Nanobody design against Gem-associated protein 7-like isoform X2

The target was Gem-associated protein 7-like isoform X2 from Diaphorina citri.

Target sequence, possibly a single domain: MDVDRTSSRSDEEIAAEMREKFLKTMSSLSGQPCTINMFERTVVTAEFQGTNSDLTEFYVRNLKTPIGTFHEHALLRVDDIVDIEI

Starting nanobody, numbered sequentially along its chain: QVQLVESGGGLVQPGRSLRLSCAASGYDLFLRRMAWYRQAPGKQRELVASIALLDRTNYADSVKGRFTISRDNGKNTVYLQMNSLKPEDTAVYYCNVGLTEYWGQGTQVTVSS

Here is the predicted structure of the unmutated complex.
Amino acid sequence: MDVDRTSSRSDEEIAAEMREKFLKTMSSLSGQPCTINMFERTVVTAEFQGTNSDLTEFYVRNLKTPIGTFHEHALLRVDDIVDIEI
Amino acid sequence: QVQLVESGGGLVQPGRSLRLSCAASGYDLFLRRMAWYRQAPGKQRELVASIALLDRTNYADSVKGRFTISRDNGKNTVYLQMNSLKPEDTAVYYCNVGLTEYWGQGTQVTVSS
């Protein structure tokens, strides 16, 4: 019962827990636009739809860019994302 | 109202360690970029370390291998573990959320014999 698995967690385990929490959080916001802050202070809004297994690409819907362009479906490179505001 | 509270600064001898904390209230840090900056007297503020979406980290060359940024999302807190401190690390250290959006008031770190 009292397995001491929390005394020494590997970087890989921590990364996996982060990925799981991220996916759960974003799935709970399905249908809601999020503000996504991108490299070079570019701000877009979009609805999260999914990601590849390595979390390097985010598939989003209803992407709105700062210049008013709209994309019903888009892929965002995670390396271009600074953070997400919800 | 977002509030960022830094703690953990102080006066230490060279070679010692300090752990800085930045606790946030009124704002969930989970999906946000967090960073530590420092400013020594007469110098420009410089980025020390950052932790971005999905815990991607970056470090200034001067601190790589000695400093570690991390976060505890359950406590809504970001940390800077500073090992092998040198007099050159003397500065006020500031916690930052976003791209310069929110700042703490700073905590002084002095490394001196």

All structures and binding outcomes were computed predictions, not laboratory measurements.

Trial 1. With Phe30Leu/Leu99Ile, the nanobody was predicted to be a looser partner than the starting design, which remained the current lead. In CDR1, Phe30 had covered target helix residues Met18, Lys21, Phe22 and Thr25, whereas leucine reached only Thr25. In CDR3, residue 99 moved from target Val82 to Asn37. Losing the broad aromatic face was a plausible cause, although the changes were not separated.

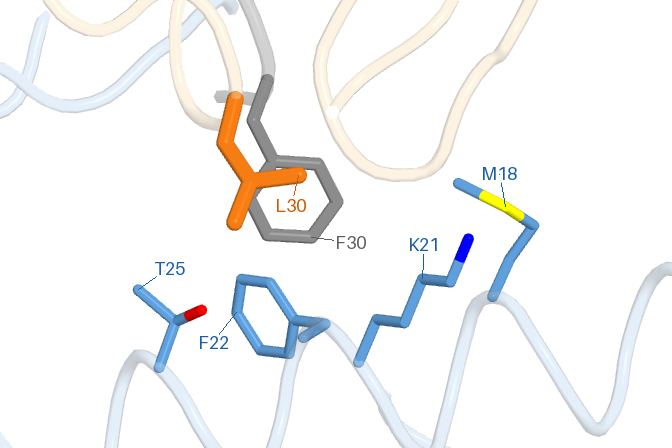
Phe30Leu, with the old side chain in gray, the new one in orange, and target Met18, Lys21, Phe22 and Thr25 in blue. Only one of the repeated predictions is pictured each time, with dashes for its possible hydrogen bonds; the text goes by what most predictions agree on, which may be fewer bonds.

Trial 2. Arg56Ile left the current lead as by far the better predicted binder. This CDR2 arginine had hydrogen-bonded to the target backbone at Val78 and Ile81. Isoleucine rested against Val78, but its side chain could not donate hydrogen bonds, which probably explained the decline. Binder Arg32 also lost its salt bridge to target Glu85.

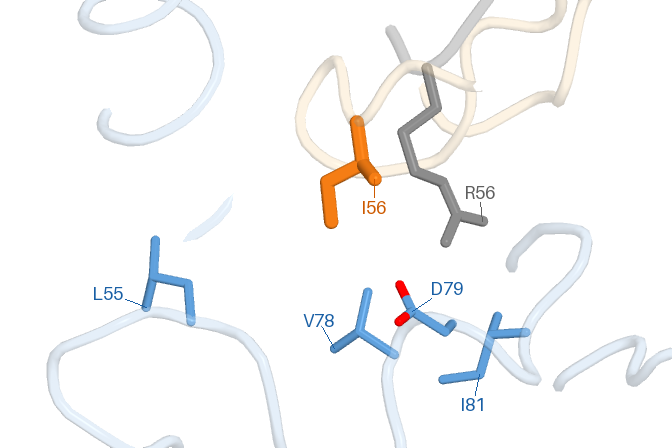
Arg56Ile beside target Leu55, Val78, Asp79 and Ile81.

Trial 3. With Gly98Asn/Leu99Ser, the modelled interaction was severely undermined. In CDR3, Gly98 had grazed target Asp83, and Leu99 had lain against target Val82. The variant could not be placed reliably on the target, so no new contacts were available to explain the result.

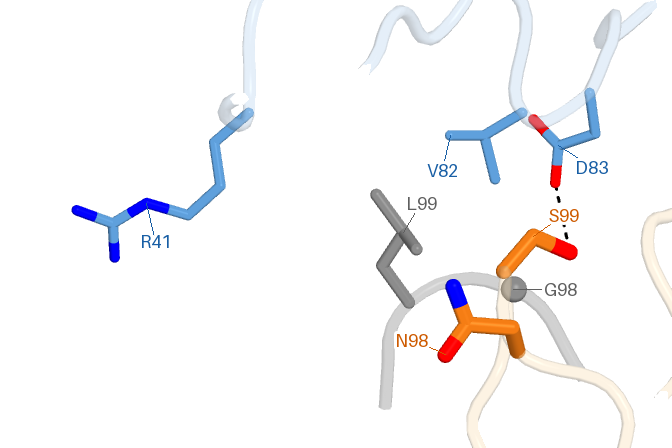
Gly98Asn/Leu99Ser with target Arg41, Val82 and Asp83.

Trial 4. Predicted binding after Leu53Val/Leu54Ile: about unchanged, so the current lead stayed. In CDR2, residue 53 kept target Ile81 and Ile84, exchanged Phe58 for Asp83, and lost its backbone hydrogen bond with Val82. Residue 54 kept target Leu55 but traded Met18 and Phe22 for Phe58 and Val78. The nanobody shifted, and its Arg33 gained contact with target Phe39 and a backbone bond with Val82, perhaps offsetting the losses.

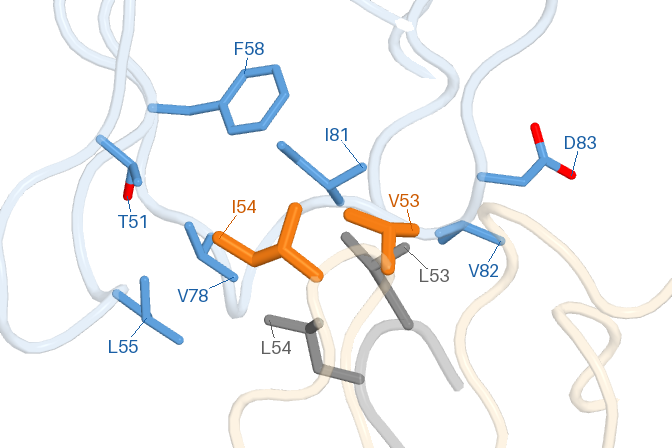
Leu53Val/Leu54Ile among target residues including Leu55, Phe58, Val78, Ile81 and Val82.

Trial 5. Ala52Leu made the nanobody a much tighter predicted partner and became the current lead. The small CDR2 alanine had only brushed target Val82, while leucine reached Phe39 on a target strand. Covering that aromatic ring with a larger nonpolar side chain probably supplied the gain. Elsewhere, binder Leu53 lost target Ile81, and binder Glu101 no longer sat near the like-charged target Glu85.

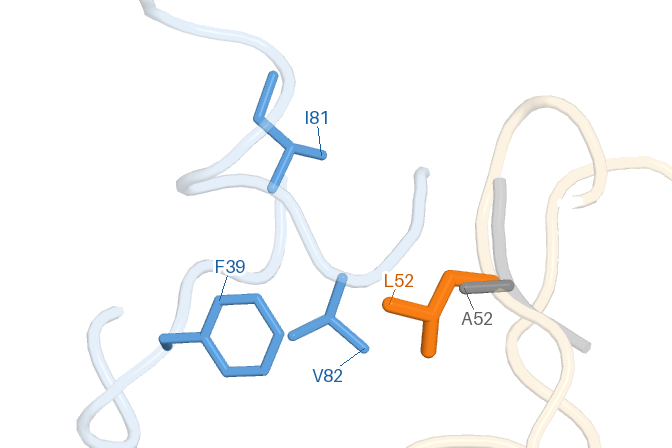
Ala52Leu with target Phe39, Ile81 and Val82.

Trial 6. Against Asp55Asn/Gly98Arg, the current lead was predicted to bind far better. In CDR2, Asn55 retained little of the aspartate's contact with target Met18. In CDR3, Arg98 formed salt bridges with target Asp83 and Glu85, but the nanobody shifted, its Arg32 lost the bridge to Glu85, and its Arg33 lost a backbone hydrogen bond to Asp83. The new pairings may have come at the expense of existing ones.

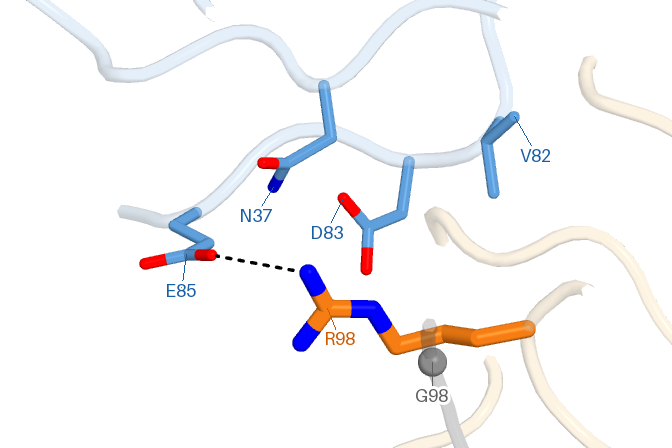
Gly98Arg near target Asn37, Val82, Asp83 and Glu85.

Trial 7. Leu29Ile/Asn58Arg reinforced the modelled interaction, and both changes were carried forward. Residue 29 in CDR1 had no consistent target contact in either form. In CDR2, Arg58 reached target Phe39, where asparagine had made no lasting contact. Arginine's long chain and flat, charged end can suit an aromatic ring, although its contribution was not isolated.

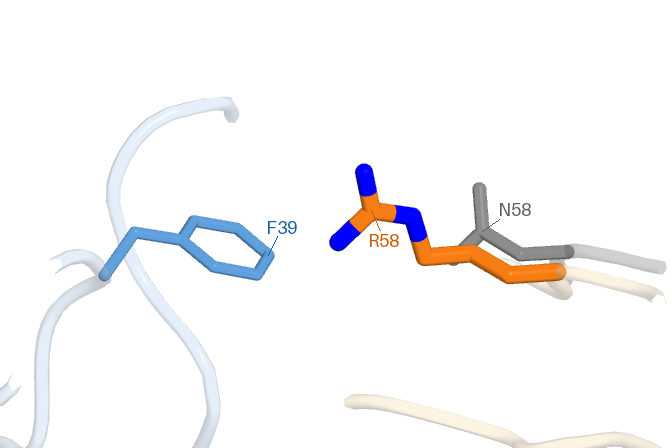
Asn58Arg beside target Phe39.

Trial 8. Predicted binding after Met34Val/Thr100Asp: improved, and both changes joined the current lead. Neither residue 34 in CDR1 nor residue 100 in CDR3 touched the target consistently, before or after. Binder Phe30 regained contact with target Met18. An indirect effect on loop shape was possible, but direct contacts did not explain the gain.

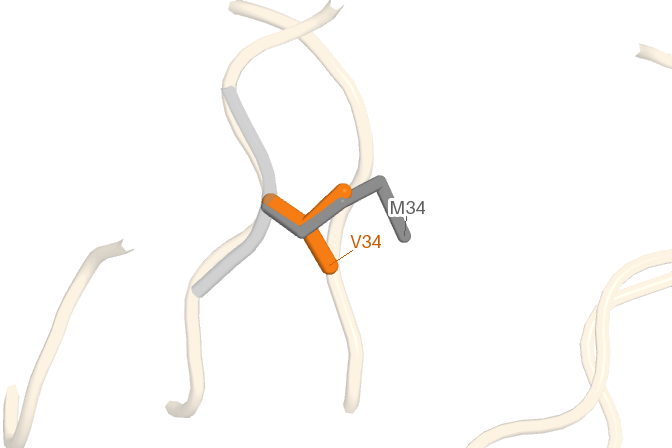
Met34Val, with no target residue close enough to be drawn.

Trial 9. Gly98Arg, now alone, gave a looser predicted partner than the current lead. Glycine's faint contact with target Asp83 gave way to a faint one with Glu85, without the salt bridges of trial 6. Binder Leu31 also lost target Met26. Putting a positive charge near the acidic strand was apparently not enough to help.

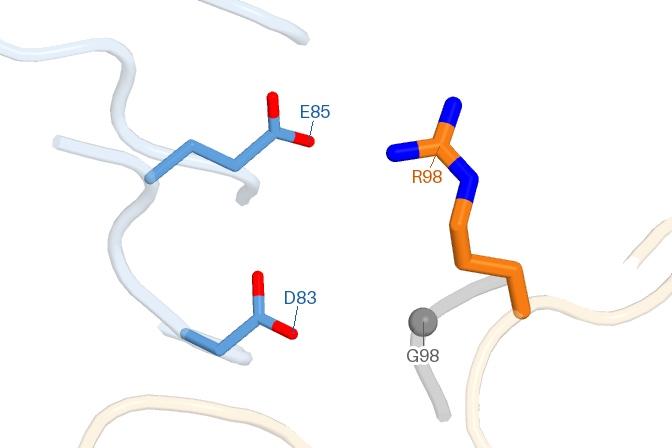
Gly98Arg with target Asp83 and Glu85.

Trial 10. Leu53Arg left the current lead far ahead in predicted binding. Leucine had nestled among target Phe22, Phe58 and Ile84, with a backbone hydrogen bond to Val82. Arginine instead bonded to the target backbone at Val78 and Ile81 and formed a salt bridge with Asp79. These polar gains seemed a poor substitute for hydrophobic packing and backbone pairing.

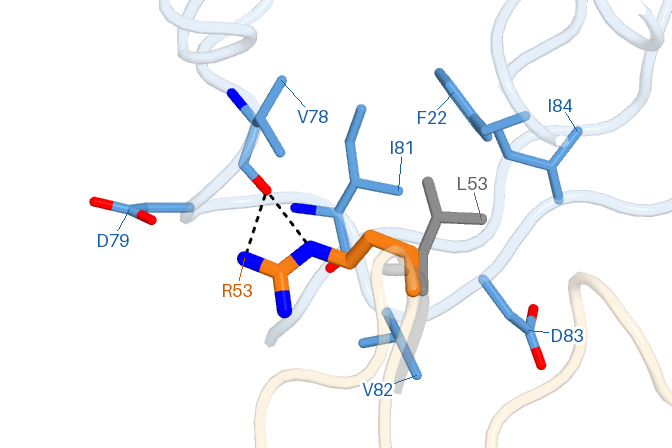
Leu53Arg among target residues including Phe22, Val78, Asp79, Ile81 and Ile84.

Trial 11. Leu52Ala/Leu54Tyr greatly undermined the computed interaction. Alanine gave up the contacts with target Phe39 and Val82. Tyrosine kept target Phe22 and Leu55 and reached Arg19, but lost Met18 and Phe58. Binder Arg56 also lost its hydrogen bond to target Val78. Reversing trial 5 probably contributed, leaving the tyrosine's own effect uncertain.

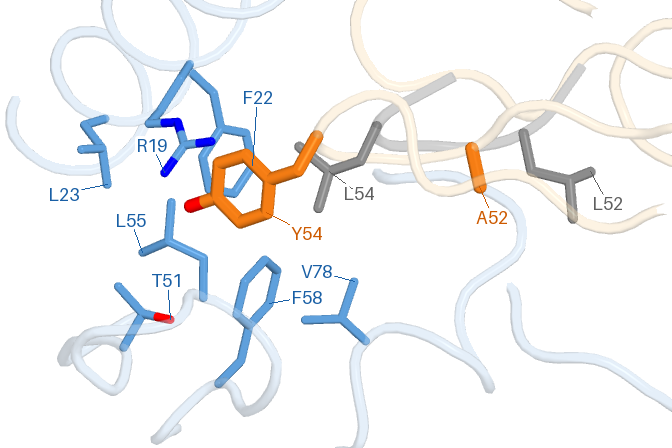
Leu52Ala/Leu54Tyr with target residues including Arg19, Phe22, Leu55 and Phe58.

Trial 12. Predicted binding after Leu52Ala/Leu99Gly: reduced relative to the current lead. Ala52 again fell short of target Phe39 and only skimmed Val82. Binder Leu99 had by now just a marginal contact with target Arg41, which glycine lost. The larger loss of packing was thus at position 52, though added CDR3 flexibility could also have mattered.

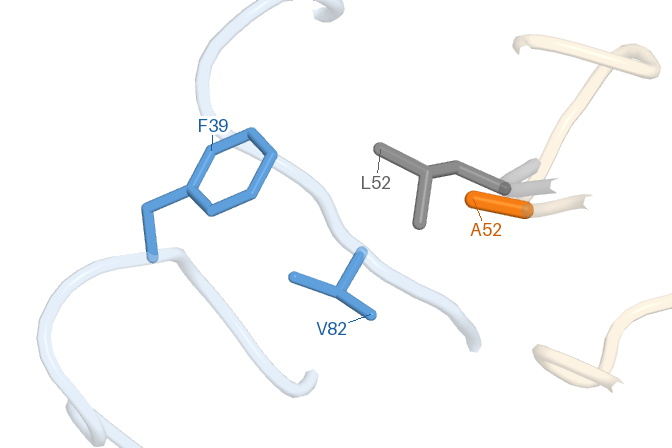
Leu52Ala beside target Phe39 and Val82.

Trial 13. With Leu31Tyr, the target was predicted to find the nanobody a looser partner. This CDR1 leucine had fitted between target helix residues Phe22 and Met26 and target Ile84 and Ile86. Tyrosine kept the backbone bond with Ile84 and added a hydrogen bond to target Thr25, but stopped packing against Met26 and Ile84. The flat ring seemed to fit this hydrophobic site less well.

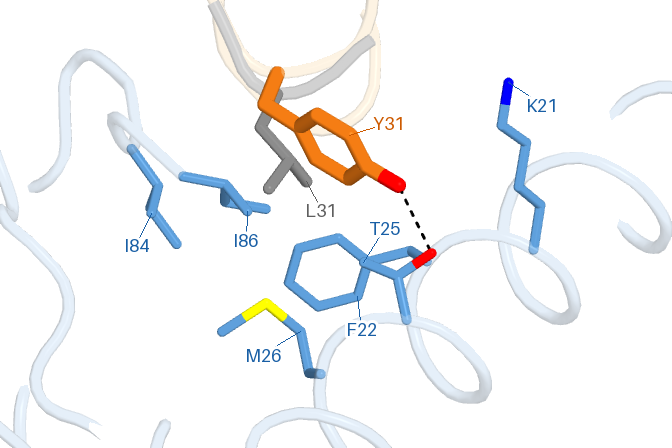
Leu31Tyr with target Lys21, Phe22, Thr25, Met26, Ile84 and Ile86.

Trial 14. After Leu31Arg, the current lead remained much the better predicted binder. Arginine also lost the packing against target Met26 and Ile84, despite an extra hydrogen bond to the Ile84 backbone. Placing a charge among nonpolar residues may have made this change costlier than tyrosine.

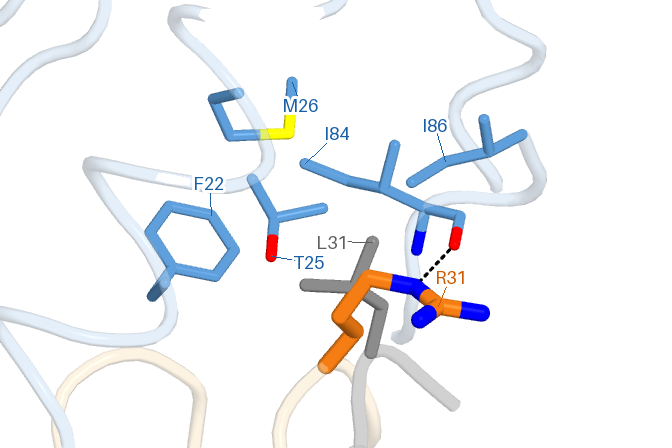
Leu31Arg near target Phe22, Thr25, Met26, Ile84 and Ile86.

Trial 15. Owing to Arg32Tyr, the modelled interaction was weakened. The CDR1 arginine had lain against target Asp83 and Glu85 and formed salt bridges with both. Neutral tyrosine merely rested on Glu85, suggesting that charge pairing was what made arginine useful here.

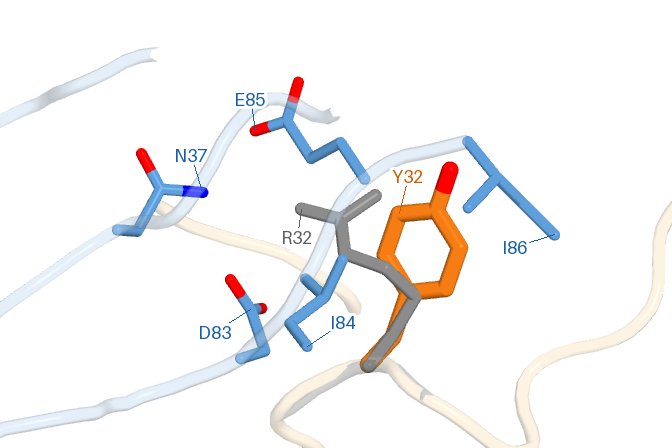
Arg32Tyr with target residues including Asp83 and Glu85.

Trial 16. Predicted binding after Leu31Gln/Leu54Ile: sharply reduced. Both leucines had touched target Phe22 and the nonpolar residues around it. No dependable binding arrangement emerged, so the new contacts were unknown. Ile54 had been tolerated alongside Val53 in trial 4, which cast some suspicion on the polar glutamine without isolating it.

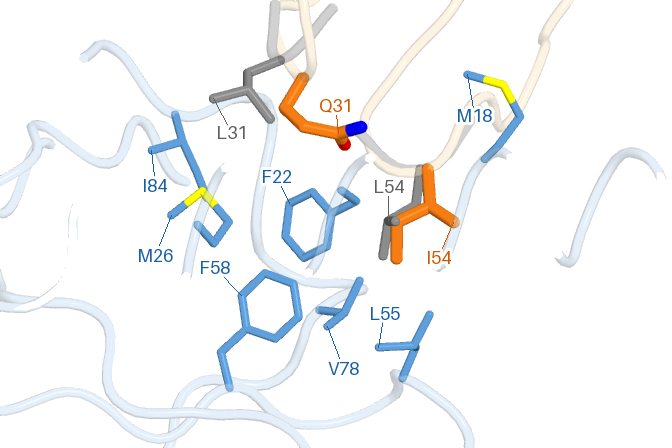
Leu31Gln/Leu54Ile among target residues including Met18, Phe22, Met26 and Ile84.

Trial 17. Leu54Phe/Arg56Gly produced a far looser predicted partner. Phe54 gained target Met26 and Val78 but lost Met18, while Gly56 forfeited the hydrogen bonds to the target backbone. The nanobody shifted, and its Leu31 left target Phe22 and Met26. The result echoed the loss of Arg56 in trial 2, although the bulkier residue 54 may have shared responsibility.

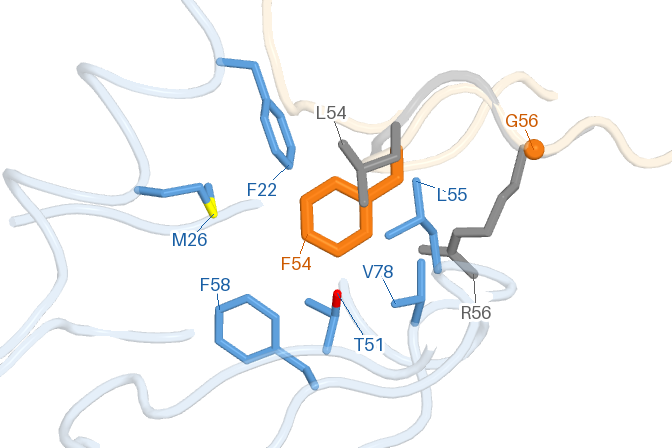
Leu54Phe/Arg56Gly, with the old binder laid onto the new pose, near target residues including Phe22, Met26, Phe58 and Val78.

Trial 18. Compared with Asp55Glu/Gly98Thr, the current lead was expected to bind far better. The longer Glu55 made fuller contact with target Met18, while Thr98 had no stable target contact. Binder Leu31 lost target Met26. These modest differences did not account for so large a decline.

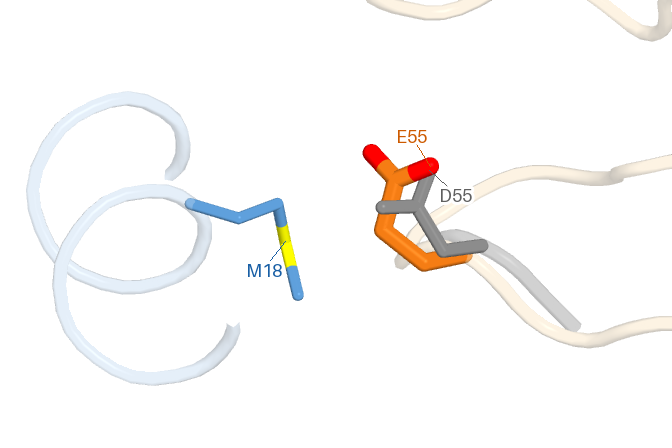
Asp55Glu beside target Met18.

Trial 19. Arg32Tyr/Leu54Phe strongly undermined the predicted interaction. Tyr32 again lacked the salt bridges to target Asp83 and Glu85. Phe54 kept the leucine's partners and added target Val78, but binder Leu31, Leu53 and Arg58 lost target Met26, Phe22 and Phe39, respectively. Despite a new salt bridge from binder Asp28 to target Lys21, the decline exceeded that of Arg32Tyr alone, suggesting that the larger ring disturbed neighbouring packing.

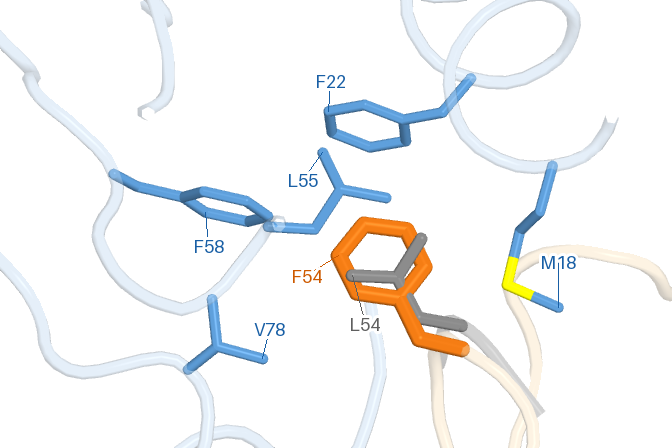
Leu54Phe with target Met18, Phe22, Leu55, Phe58 and Val78.

The best design came from trial 8 and carried Leu29Ile/Met34Val/Ala52Leu/Asn58Arg/Thr100Asp. It was predicted to bind far better than the starting nanobody, with a confidently modelled interface.

Final sequence: QVQLVESGGGLVQPGRSLRLSCAASGYDIFLRRVAWYRQAPGKQRELVASILLLDRTRYADSVKGRFTISRDNGKNTVYLQMNSLKPEDTAVYYCNVGLDEYWGQGTQVTVSS

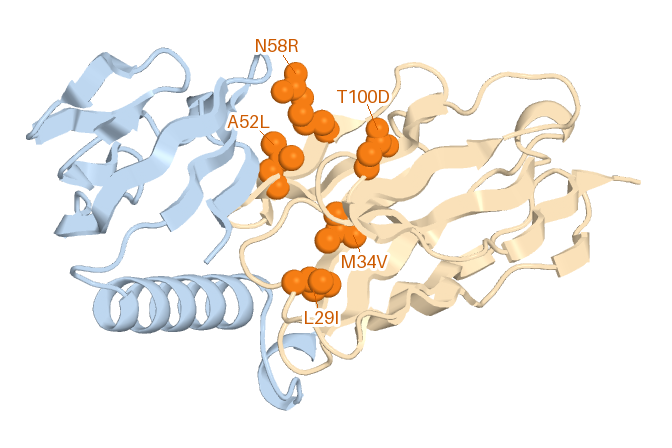
The final complex, with the target in pale blue, the binder in pale orange, and side chains that differ from the start as orange spheres.

The predictions favored a nonpolar centre on the binder. Phe30 covered the target helix at Met18, Lys21 and Phe22, while leucines at 31, 53 and 54 fitted around target Phe22, Met26, Leu55, Phe58 and Ile84. Binder Leu52, against target Phe39 and Val82, gave the only gain traced to a single change, and binder Arg58 met the same ring.

Around that centre, they favored binder Arg32 for salt bridges with target Asp83 and Glu85, and binder Arg56 for hydrogen bonds to the target backbone at Val78 and Ile81. Backbone hydrogen bonds also linked binder residues 31, 33 and 53 to the target strand at Val82 to Ile84.

They disfavored arginine at binder positions 31 and 53, tyrosine at 31, and the loss of Arg32 or Arg56. Every variant that replaced Gly98 or put an aromatic ring at 54 also fared worse, though mostly alongside other changes. New hydrogen bonds and salt bridges generally did not compensate for lost hydrophobic packing.